The site on this autophagy-related protein from a flowering plant mixes hydrophobic patches with many lysines and arginines, spread over helices, strands and loops. A binder has to cover the nonpolar surface while giving the charged and polar groups around it partners that compete with water.

Target sequence: MAKSSFKLEHPLERRQAEAARIREKYPDRIPVIVEKAERSDIPDIDKKKYLVPADLTVGQFVYVVRKRIKLSAEKAIFIFVKNTLPSTAAMMSAIYEESKDEDGFLYMTYSGENTFGSM

Starting antibody Fv: VH: QVQLLESGGKLVKPGGSLRLSCAASGFTFKSNDMIWIRQAPGKGLEWISYIDPDGDTTIYADSLMGRFTISRDNAKNSLYLQMNSLRTEDTAVYYCAREANYVRDWDGIPGYQGHWGQGTLVTVSS VL: DIVMTQSPLSLPVTPGEPASISCRSSQSLLDINGNSNIEWYLQKPGQSPQLLIYLITFRDSGVPDRFSGSGSGTDFTLKISRVEAEDAGVYYCMQDFDDPRTFGGGTKVEIK

Modelled complex:
Amino acid sequence: MAKSSFKLEHPLERRQAEAARIREKYPDRIPVIVEKAERSDIPDIDKKKYLVPADLTVGQFVYVVRKRIKLSAEKAIFIFVKNTLPSTAAMMSAIYEESKDEDGFLYMTYSGENTFGSM
Amino acid sequence: QVQLLESGGKLVKPGGSLRLSCAASGFTFKSNDMIWIRQAPGKGLEWISYIDPDGDTTIYADSLMGRFTISRDNAKNSLYLQMNSLRTEDTAVYYCAREANYVRDWDGIPGYQGHWGQGTLVTVSS
Amino acid sequence: DIVMTQSPLSLPVTPGEPASISCRSSQSLLDINGNSNIEWYLQKPGQSPQLLIYLITFRDSGVPDRFSGSGSGTDFTLKISRVEAEDAGVYYCMQDFDDPRTFGGGTKVEIK
């Protein structure tokens, strides 16, 4: 399983402090780290760190990521949380409470395939 | 405190050229997609051009027929529109705008959308 | 280019009454994942346009909750539950599905 490059570049204490600071400043927002699956040929994302509205749905966030990577509308994109494909109708706040990391960030991985790892 | 200030609009004869400028402040200009929109007197909005943060991708409305060029200078926090072979139908208020960014990193937030300048009037007339 | 057709073109409204504005695209705005987007803008008299709604349903910061957006695919609606005097102006929808991005022709909301 590939490790998050954000986690490799930043020690836990710093990640925890940053997530706590952001949650305090923006209590109605979700701090998300978005990374590309290692083996996917889908375009790279220009930034990893996102502050999303709590009531944004997963499907709406998928559309935002599609726009950020300039992926054409006929090419599929899938966004995973802890190797699982969440319901597009789920709210980001619900995904955050269920699946946030110990550091306080929500980690999401995007791929051109609908199975994690094949990715 | 986001500001976009267009300048350079004036009366120009058909066939002439004109360069519009847009000075940006109050946000990280180099990280943002920028657009030009125009509105002919008494008419609706027309999206006309886009440029990405690095200037690598530019897109133009087909109605421009290759006569306009968008560019940016990130060191000067400035956006430009070079307009050539101007026609009377190019008469409009030209708006500089930061494209809506629904989600951003910590220095940009969703809902701080589409900041538009005040516009600059270009009149193309004999 | 994707054509965005708004109706009605003009909408006189009595203060306190609801208003509804339709926007239709010349082709489906659904991506292969089944998601769509449009934005709604308001241009008040003498002002630059301002964003009201993004991602079909999300109100921009400071936009009152009497504004709501809905729709998918080809048919999108902006509703104002109780129109106020400051809501007068021209409303535009915009698609970002394909380039060039295009606006609807506008709906002028007038207070009677």
């Amino acid at each position: 399983m590939a490790k998050s490059s954000f986690k490799l570049e930043h020690p836990l204490e710093r990640r925890q402090a940053e997530a706590a600071r952001i949650r305090e400043k923006y209590p109605d927002r979700i701090p998300v780290i978005v990374e590309k699956a290692e083996r996917s040929d889908i375009p790279d994302i220009d930034k990893k760190k996102y502050l999303v509205p709590a009531d944004l749905t997963v499907g709406q966030f998928v559309y935002v990521v599609r726009k950020r990577i300039k992926l054409s509308a006929e090419k599929a994109i899938f966004i995973f949380v802890k190797n699982t494909l969440p319901s597009t109708a789920a709210m980001m706040s619900a995904i955050y409470e269920e699946s946030k990391d110990e550091d306080g960030f929500l980690y999401m991985t995007y791929s051109g395939e609908n199975t994690f790892g094949s990715m | 405190q986001v500001q976009l200030l267009e300048s350079g609009g004036k009366l120009v004869k058909p066939g002439g050229s004109l360069r519009l400028s847009c000075a940006a402040s109050g946000f990280t200009f180099k990280s943002n997609d920028m657009i030009w929109i125009r509105q002919a007197p008494g008419k609706g909005l027309e999206w006309i051009s886009y440029i990405d943060p690095d200037g690598d991708t530019t897109i133009y409305a087909d109605s421009l027929m290759g006569r306009f060029t968008i560019s940016r200078d990130n060191a000067k926090n400035s956006l430009y529109l070079q307009m050539n072979s101007l026609r009377t139908e190019d008469t409009a208020v030209y708006y500089c705008a930061r494209e809506a960014n629904y989600v951003r990193d910590w220095d940009g937030i969703p809902g701080y959308q589409g900041h538009w300048g005040q516009g600059t009037l270009v009149t193309v007339s004999s | 280019d994707i054509v965005m057709t708004q109706s009605p073109l003009s909408l006189p409204v009595t203060p306190g009454e609801p208003a509804s504005i339709s926007c239709r695209s010349s082709q489906s705005l659904l991506d292969i994942n089944g998601n769509s987007n449009i934005e709604w803008y308001l241009q008040k008299p003498g002002q630059s346009p301002q964003l009201l709604i993004y991602l079909i349903t999300f109100r921009d910061s400071g936009v009152p909750d009497r504004f709501s957006g809905s729709g998918s695919g080809t048919d999108f609606t902006l509703k104002i539950s109780r129109v106020e005097a400051e809501d007068a102006g021209v409303y535009y929808c915009m698609q970002d599905f394909d380039d060039p991005r295009t606006f609807g022709g506008g709906t002028k909301v007038e207070i009677k």

Every structure and outcome here comes from computation, and no affinity is measured. Binder residues carry HC or LC for the heavy or light chain and are numbered sequentially along each; unprefixed residues belong to the target. A script picks the swaps, and each variant is made from and compared with the incumbent, the best design so far.

At the outset, HC CDR3 lies along the target's Lys49 to Val52 strand, with HC Trp106 in a pocket between that strand and the helix bearing Glu18 and Ile22. LC CDR1 meets the Gly59 to Arg68 helix and the loop after it, while LC CDR2 sits near Pro53 and Gln60.

Relative to the starting design, LC D31S in CDR1 weakens the predicted association. LC Asp31 rests against Arg66 and Ala73 and forms a salt bridge with the arginine. Serine keeps both neighbors but has no charge to offer, and the bridge from LC Asp96 to Lys67 also disappears. The lost charge pairing probably outweighs a little new packing elsewhere.

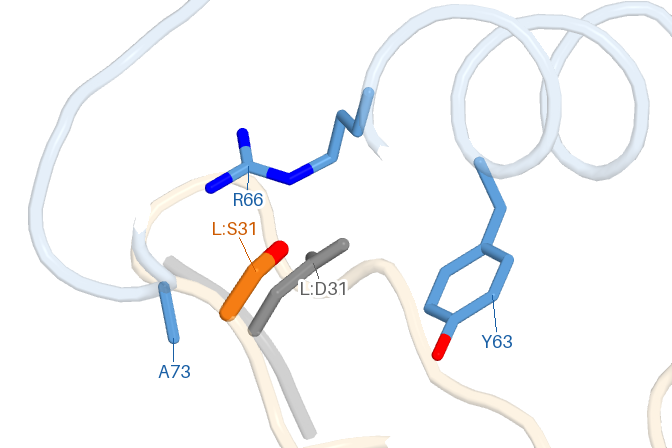
LC D31S beside Tyr63, Arg66 and Ala73, with the old side chain in gray, the new one in orange and target residues in blue. Here and below, any dashes link polar atoms that lie close in one sampled model; the discussion ignores those that don't recur across predictions.

Predicted binding strength for the variant with HC W106D and HC G108V, both in CDR3, seems higher than for the incumbent. The contacts do not explain this. HC Trp106 hydrogen-bonds to Glu18 and fills the pocket lined by Ile22, Pro31, Lys49, Tyr50, Leu51 and Phe105, whereas aspartate only grazes Tyr26 and Lys49. HC position 108 makes no lasting contact either way, and salt bridges to Lys47 and Lys67 are lost. Neither swap can be credited alone, and both are carried forward.

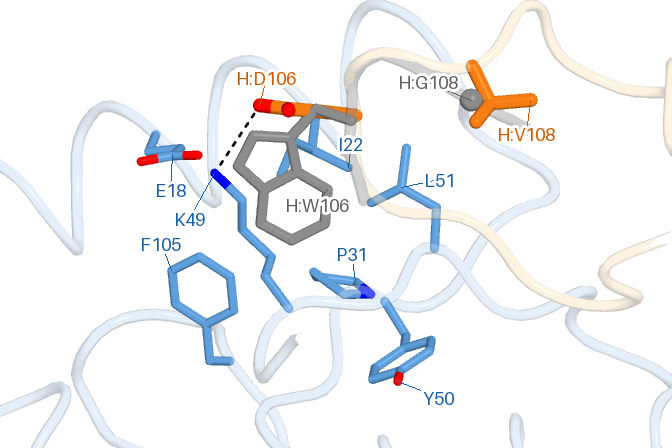
HC W106D and HC G108V with Glu18, Ile22, Pro31, Lys49, Tyr50, Leu51 and Phe105.

Modelled binding, given HC V103L and HC R104Y in CDR3, stays about level. Leucine extends the valine's contact with Tyr50 to Lys47 and Arg68. Where the arginine only brushes Leu51, tyrosine hydrogen-bonds to Glu18, lies against Ile22 and the Lys49 to Leu51 stretch, and pairs its backbone with that of Lys49. The richer contacts bring no clear gain, so the incumbent stands.

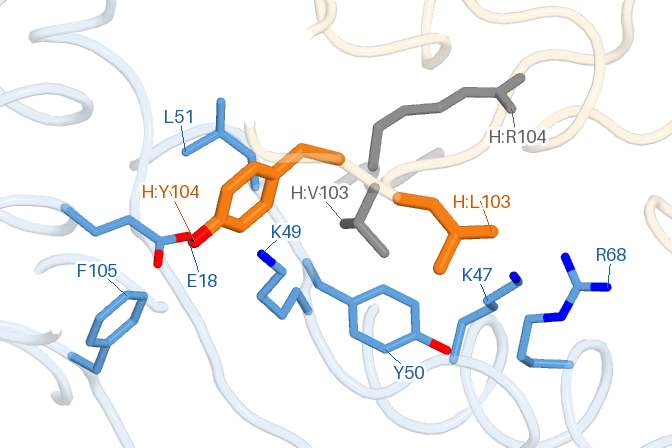
HC R104Y and HC V103L near Glu18, Lys49, Tyr50, Leu51 and Phe105, with the old binder laid onto the new pose.

Pairing HC Y50E with LC L55G, each in its chain's CDR2, does not appreciably alter the predicted association. HC Tyr50 is only marginally in touch with Lys70, and glutamate finds no stable partner. Glycine gives up the leucine's contact with Val64 and its backbone hydrogen bond to Gln60. HC Tyr102 meanwhile picks up Arg29, Leu56 and Gln60, which may compensate. Neither swap is kept.

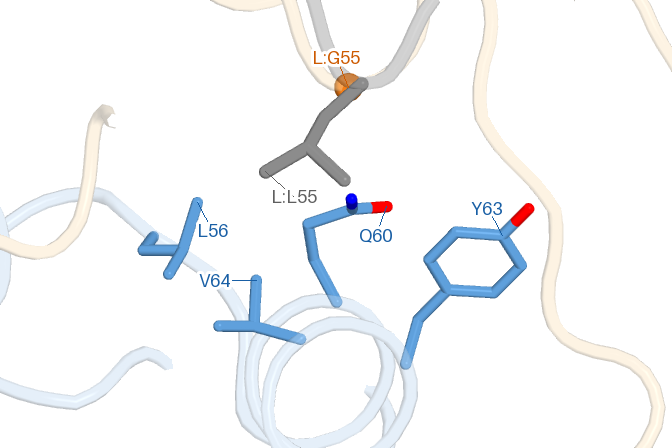
LC L55G with Leu56, Gln60, Tyr63 and Val64.

For the LC N35S variant, in CDR1, computed binding strength seems level with the incumbent. The asparagine lies against Gly59 and Tyr63 and hydrogen-bonds to the Gly59 backbone; the shorter serine retains just the Tyr63 contact. That bond appears dispensable, or is offset by changes such as a new salt bridge from HC Glu99 to Lys67. The asparagine stays.

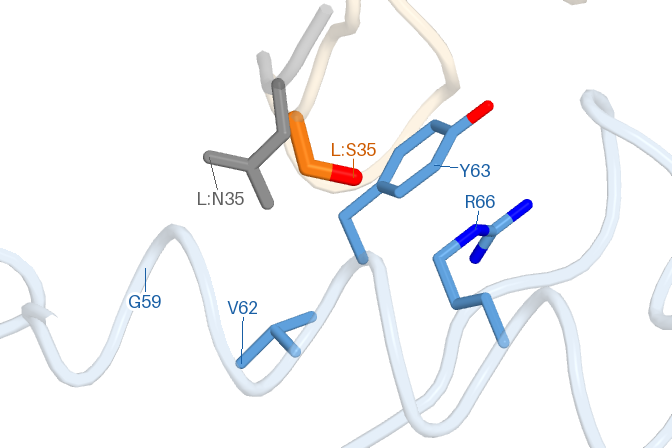
LC N35S with Gly59, Val62, Tyr63 and Arg66.

Predicted binding, given HC D33W and LC S36N in the two CDR1 loops, drops sharply. In the incumbent, HC Asp33 forms a salt bridge with Arg68, and LC Ser36 skims Tyr63. The variant cannot be placed reliably on the target, so its contacts are unknown. Replacing a paired charge with a bulky indole is a plausible cause, though the swaps are not tested apart.

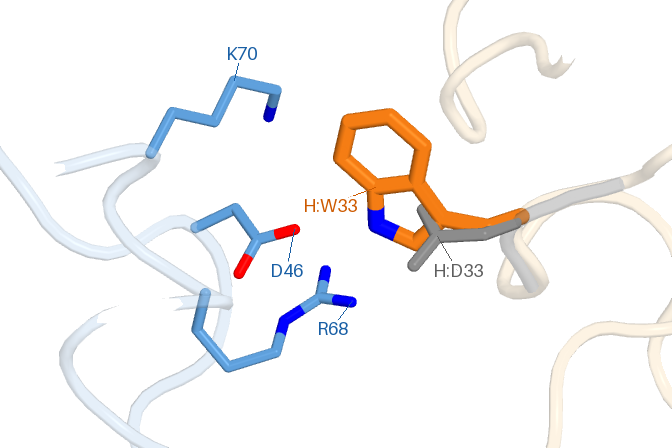
HC D33W near Asp46, Arg68 and Lys70, with the variant laid onto the earlier design's pose.

Relative to the incumbent, LC D31A greatly weakens the modelled association. Alanine loses the salt bridge and hardly reaches Arg66. The pose shifts, and hydrogen bonds from LC Asn33 to Arg66 and LC Asn35 to Gly59 go too. Together with the serine result, this suggests that the carboxylate anchors LC CDR1, and that a small polar group preserves more of the fit than a methyl does.

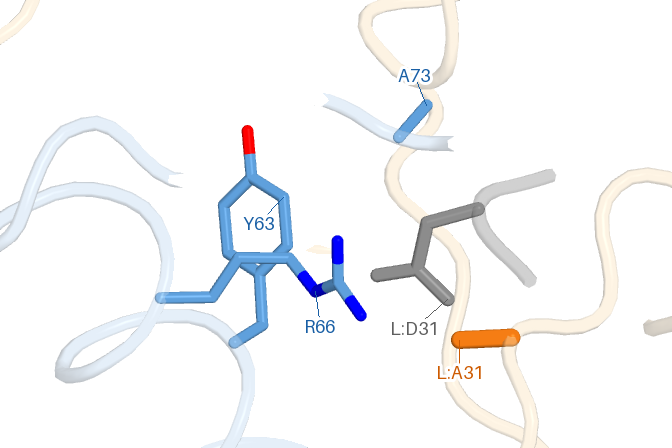
LC D31A with Tyr63, Arg66 and Ala73.

Expected binding strength with LC F97H in CDR3 seems much the same as for the incumbent. Phenylalanine leans on Ala73, while the more polar histidine makes only glancing contact with Tyr63, Lys67 and Ala73. HC Asp105 regains its salt bridge to Lys47. The phenyl ring probably contributes little, but the swap earns no place.

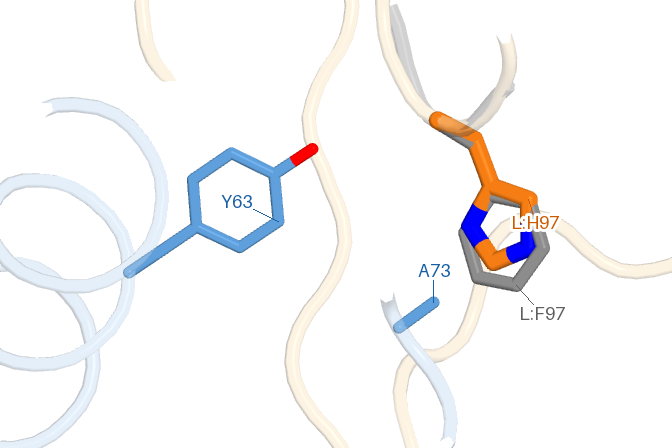
LC F97H with Tyr63 and Ala73.

With HC G111H in CDR3 and LC T57H in CDR2, predicted binding drops. HC position 111 has no persistent contact before or after, and LC His57 hydrogen-bonds to Gln60 just as the threonine does. The contacts leave the decline unexplained. Losing glycine's backbone freedom could strain the loop, but either swap may be responsible.

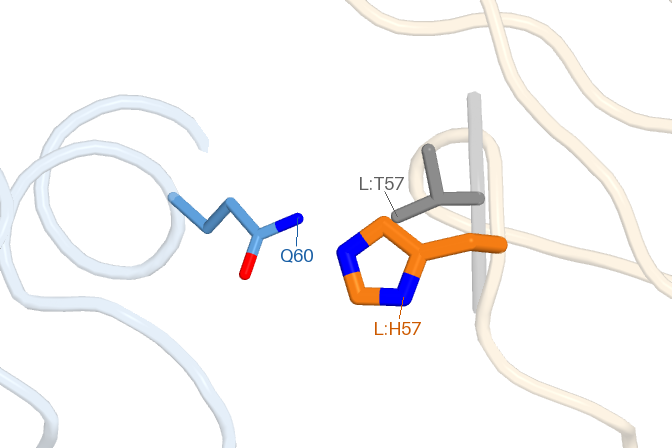
LC T57H with Gln60.

LC I32L in CDR1 weakens the computed association relative to the incumbent. Both isomers form a backbone-to-backbone hydrogen bond with Ala73 and lie along Glu74, Lys75 and Ala76. The contacts therefore offer no explanation, although isoleucine's branch near the backbone may suit the local shape better.

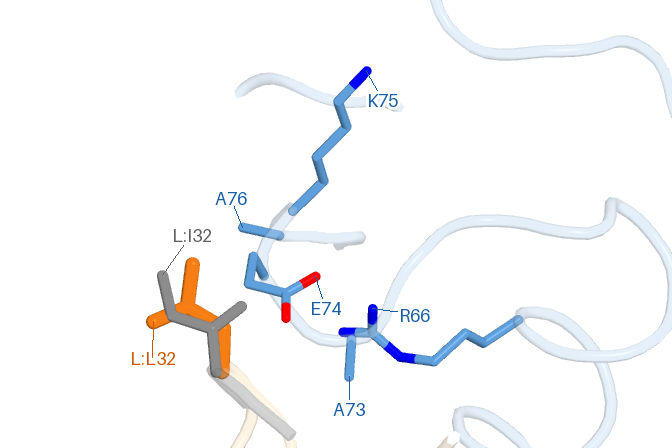
LC I32L with Arg66 and Ala73 through Ala76.

Predicted binding strength for the LC N33Y variant, in CDR1, seems far lower than for the incumbent. LC Asn33 sits against Ile77 and hydrogen-bonds to both its backbone and Arg66. Tyrosine keeps the Ile77 interactions and reaches Val62, but loses the Arg66 bond. LC Asp31 also loses its packing, and LC Ile32 its backbone bond to Ala73, as though the large ring pries the loop away.

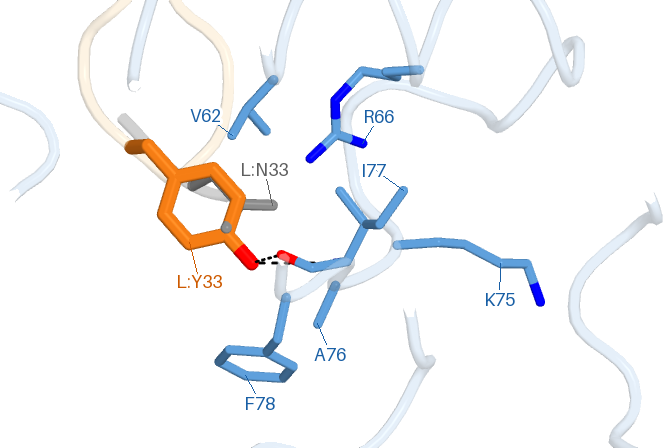
LC N33Y with Val62, Arg66 and Lys75 through Phe78.

Modelled binding, given LC N33S, drops. Serine makes neither of the asparagine's hydrogen bonds and has only faint contact with Arg66 and Ile77, while LC Ile32 slips off Lys75 and Ala76. Since a larger and a smaller residue both fare worse, the amide probably has the length and bonding groups needed to link Arg66 with the target's loop.

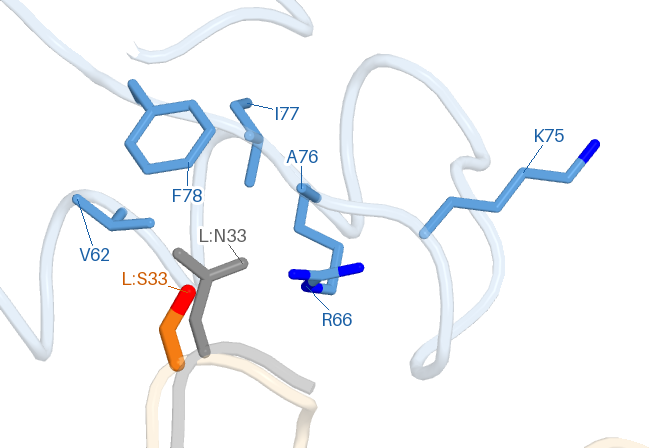
LC N33S with Val62, Arg66 and Lys75 through Phe78.

Relative to the incumbent, HC D107Y in CDR3 greatly strengthens the predicted association. The aspartate has no settled contact. Tyrosine enters the pocket that HC Trp106 fills in the starting design, nestling among Ile22, Lys49, Tyr50, Leu51 and Phe105 and hydrogen-bonding to Glu18. HC Asp106 now rests against Lys49. Burying a ring while satisfying a polar partner likely accounts for the gain, and this variant becomes the incumbent.

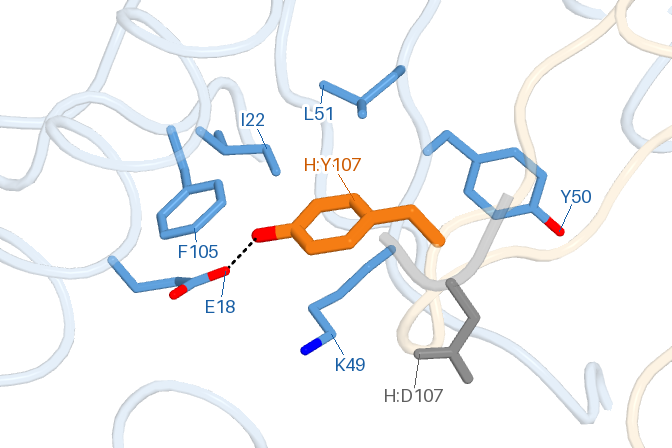
HC D107Y with Glu18, Ile22, Lys49, Tyr50, Leu51 and Phe105, the old binder laid onto the new pose.

Computed binding strength for LC F58T in CDR2 seems level with the incumbent. Phenylalanine covers Pro53, Asp55, Leu56 and Gln60, whereas threonine reaches only Pro53. The smaller footprint costs nothing evident, suggesting that this patch does not need an aromatic ring. The incumbent is unchanged.

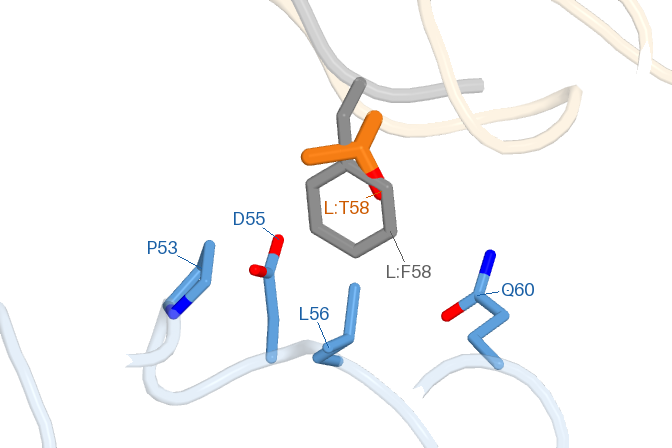
LC F58T with Pro53, Asp55, Leu56 and Gln60.

Predicted binding, given LC F58M, rises. Methionine meets the same residues as phenylalanine, and as in the threonine variant, LC Asp96 loses its packing against Lys67. The contacts alone do not account for the gain. A flexible chain may fit the patch better than a rigid ring while keeping the coverage that threonine gives up. The swap is kept.

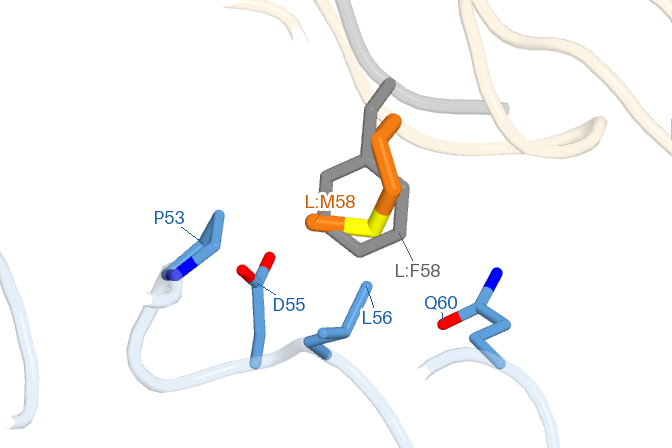
LC F58M with Pro53, Asp55, Leu56 and Gln60.

The best design overall carries HC W106D, HC D107Y, HC G108V and LC F58M. It is predicted to bind far better than the start, with a confidently modelled interface.

Final sequence: VH: QVQLLESGGKLVKPGGSLRLSCAASGFTFKSNDMIWIRQAPGKGLEWISYIDPDGDTTIYADSLMGRFTISRDNAKNSLYLQMNSLRTEDTAVYYCAREANYVRDDYVIPGYQGHWGQGTLVTVSS VL: DIVMTQSPLSLPVTPGEPASISCRSSQSLLDINGNSNIEWYLQKPGQSPQLLIYLITMRDSGVPDRFSGSGSGTDFTLKISRVEAEDAGVYYCMQDFDDPRTFGGGTKVEIK

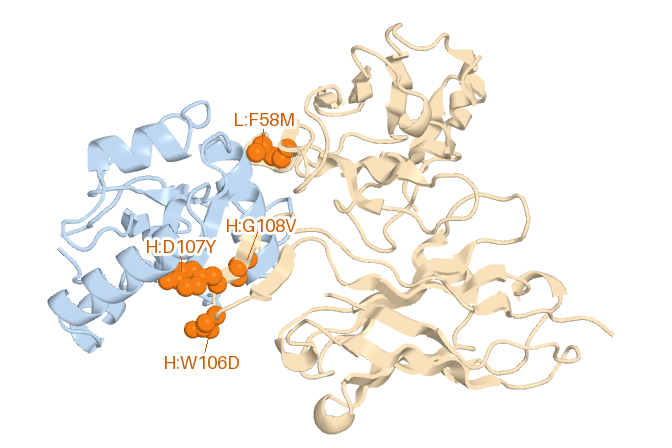
The whole final complex, with the target in pale blue, the binder in pale orange and side chains that differ from the start as orange spheres.

The predictions favor a tyrosine at HC 107 that fills the Ile22, Leu51 and Phe105 pocket and hydrogen-bonds to Glu18. Placement seems to matter, since the variant reaching this area from HC 104 shows no gain. In the final model, HC Val108 pairs its backbone with Lys49 and Leu51, and HC Asp52, HC Asp105 and HC Asp106 meet surrounding lysines, though their separate contributions are untested.

On the light chain, the predictions favor an acid at LC 31 for Arg66, isoleucine at LC 32 along the target's loop, asparagine at LC 33 between Arg66 and Ile77, and flexible, nonpolar methionine at LC 58. LC 35 and LC 97 tolerate the swaps tried. The changes to avoid are removing the charge at LC 31, enlarging or shortening LC 33, leucine at LC 32, and the combinations HC D33W with LC S36N and HC G111H with LC T57H.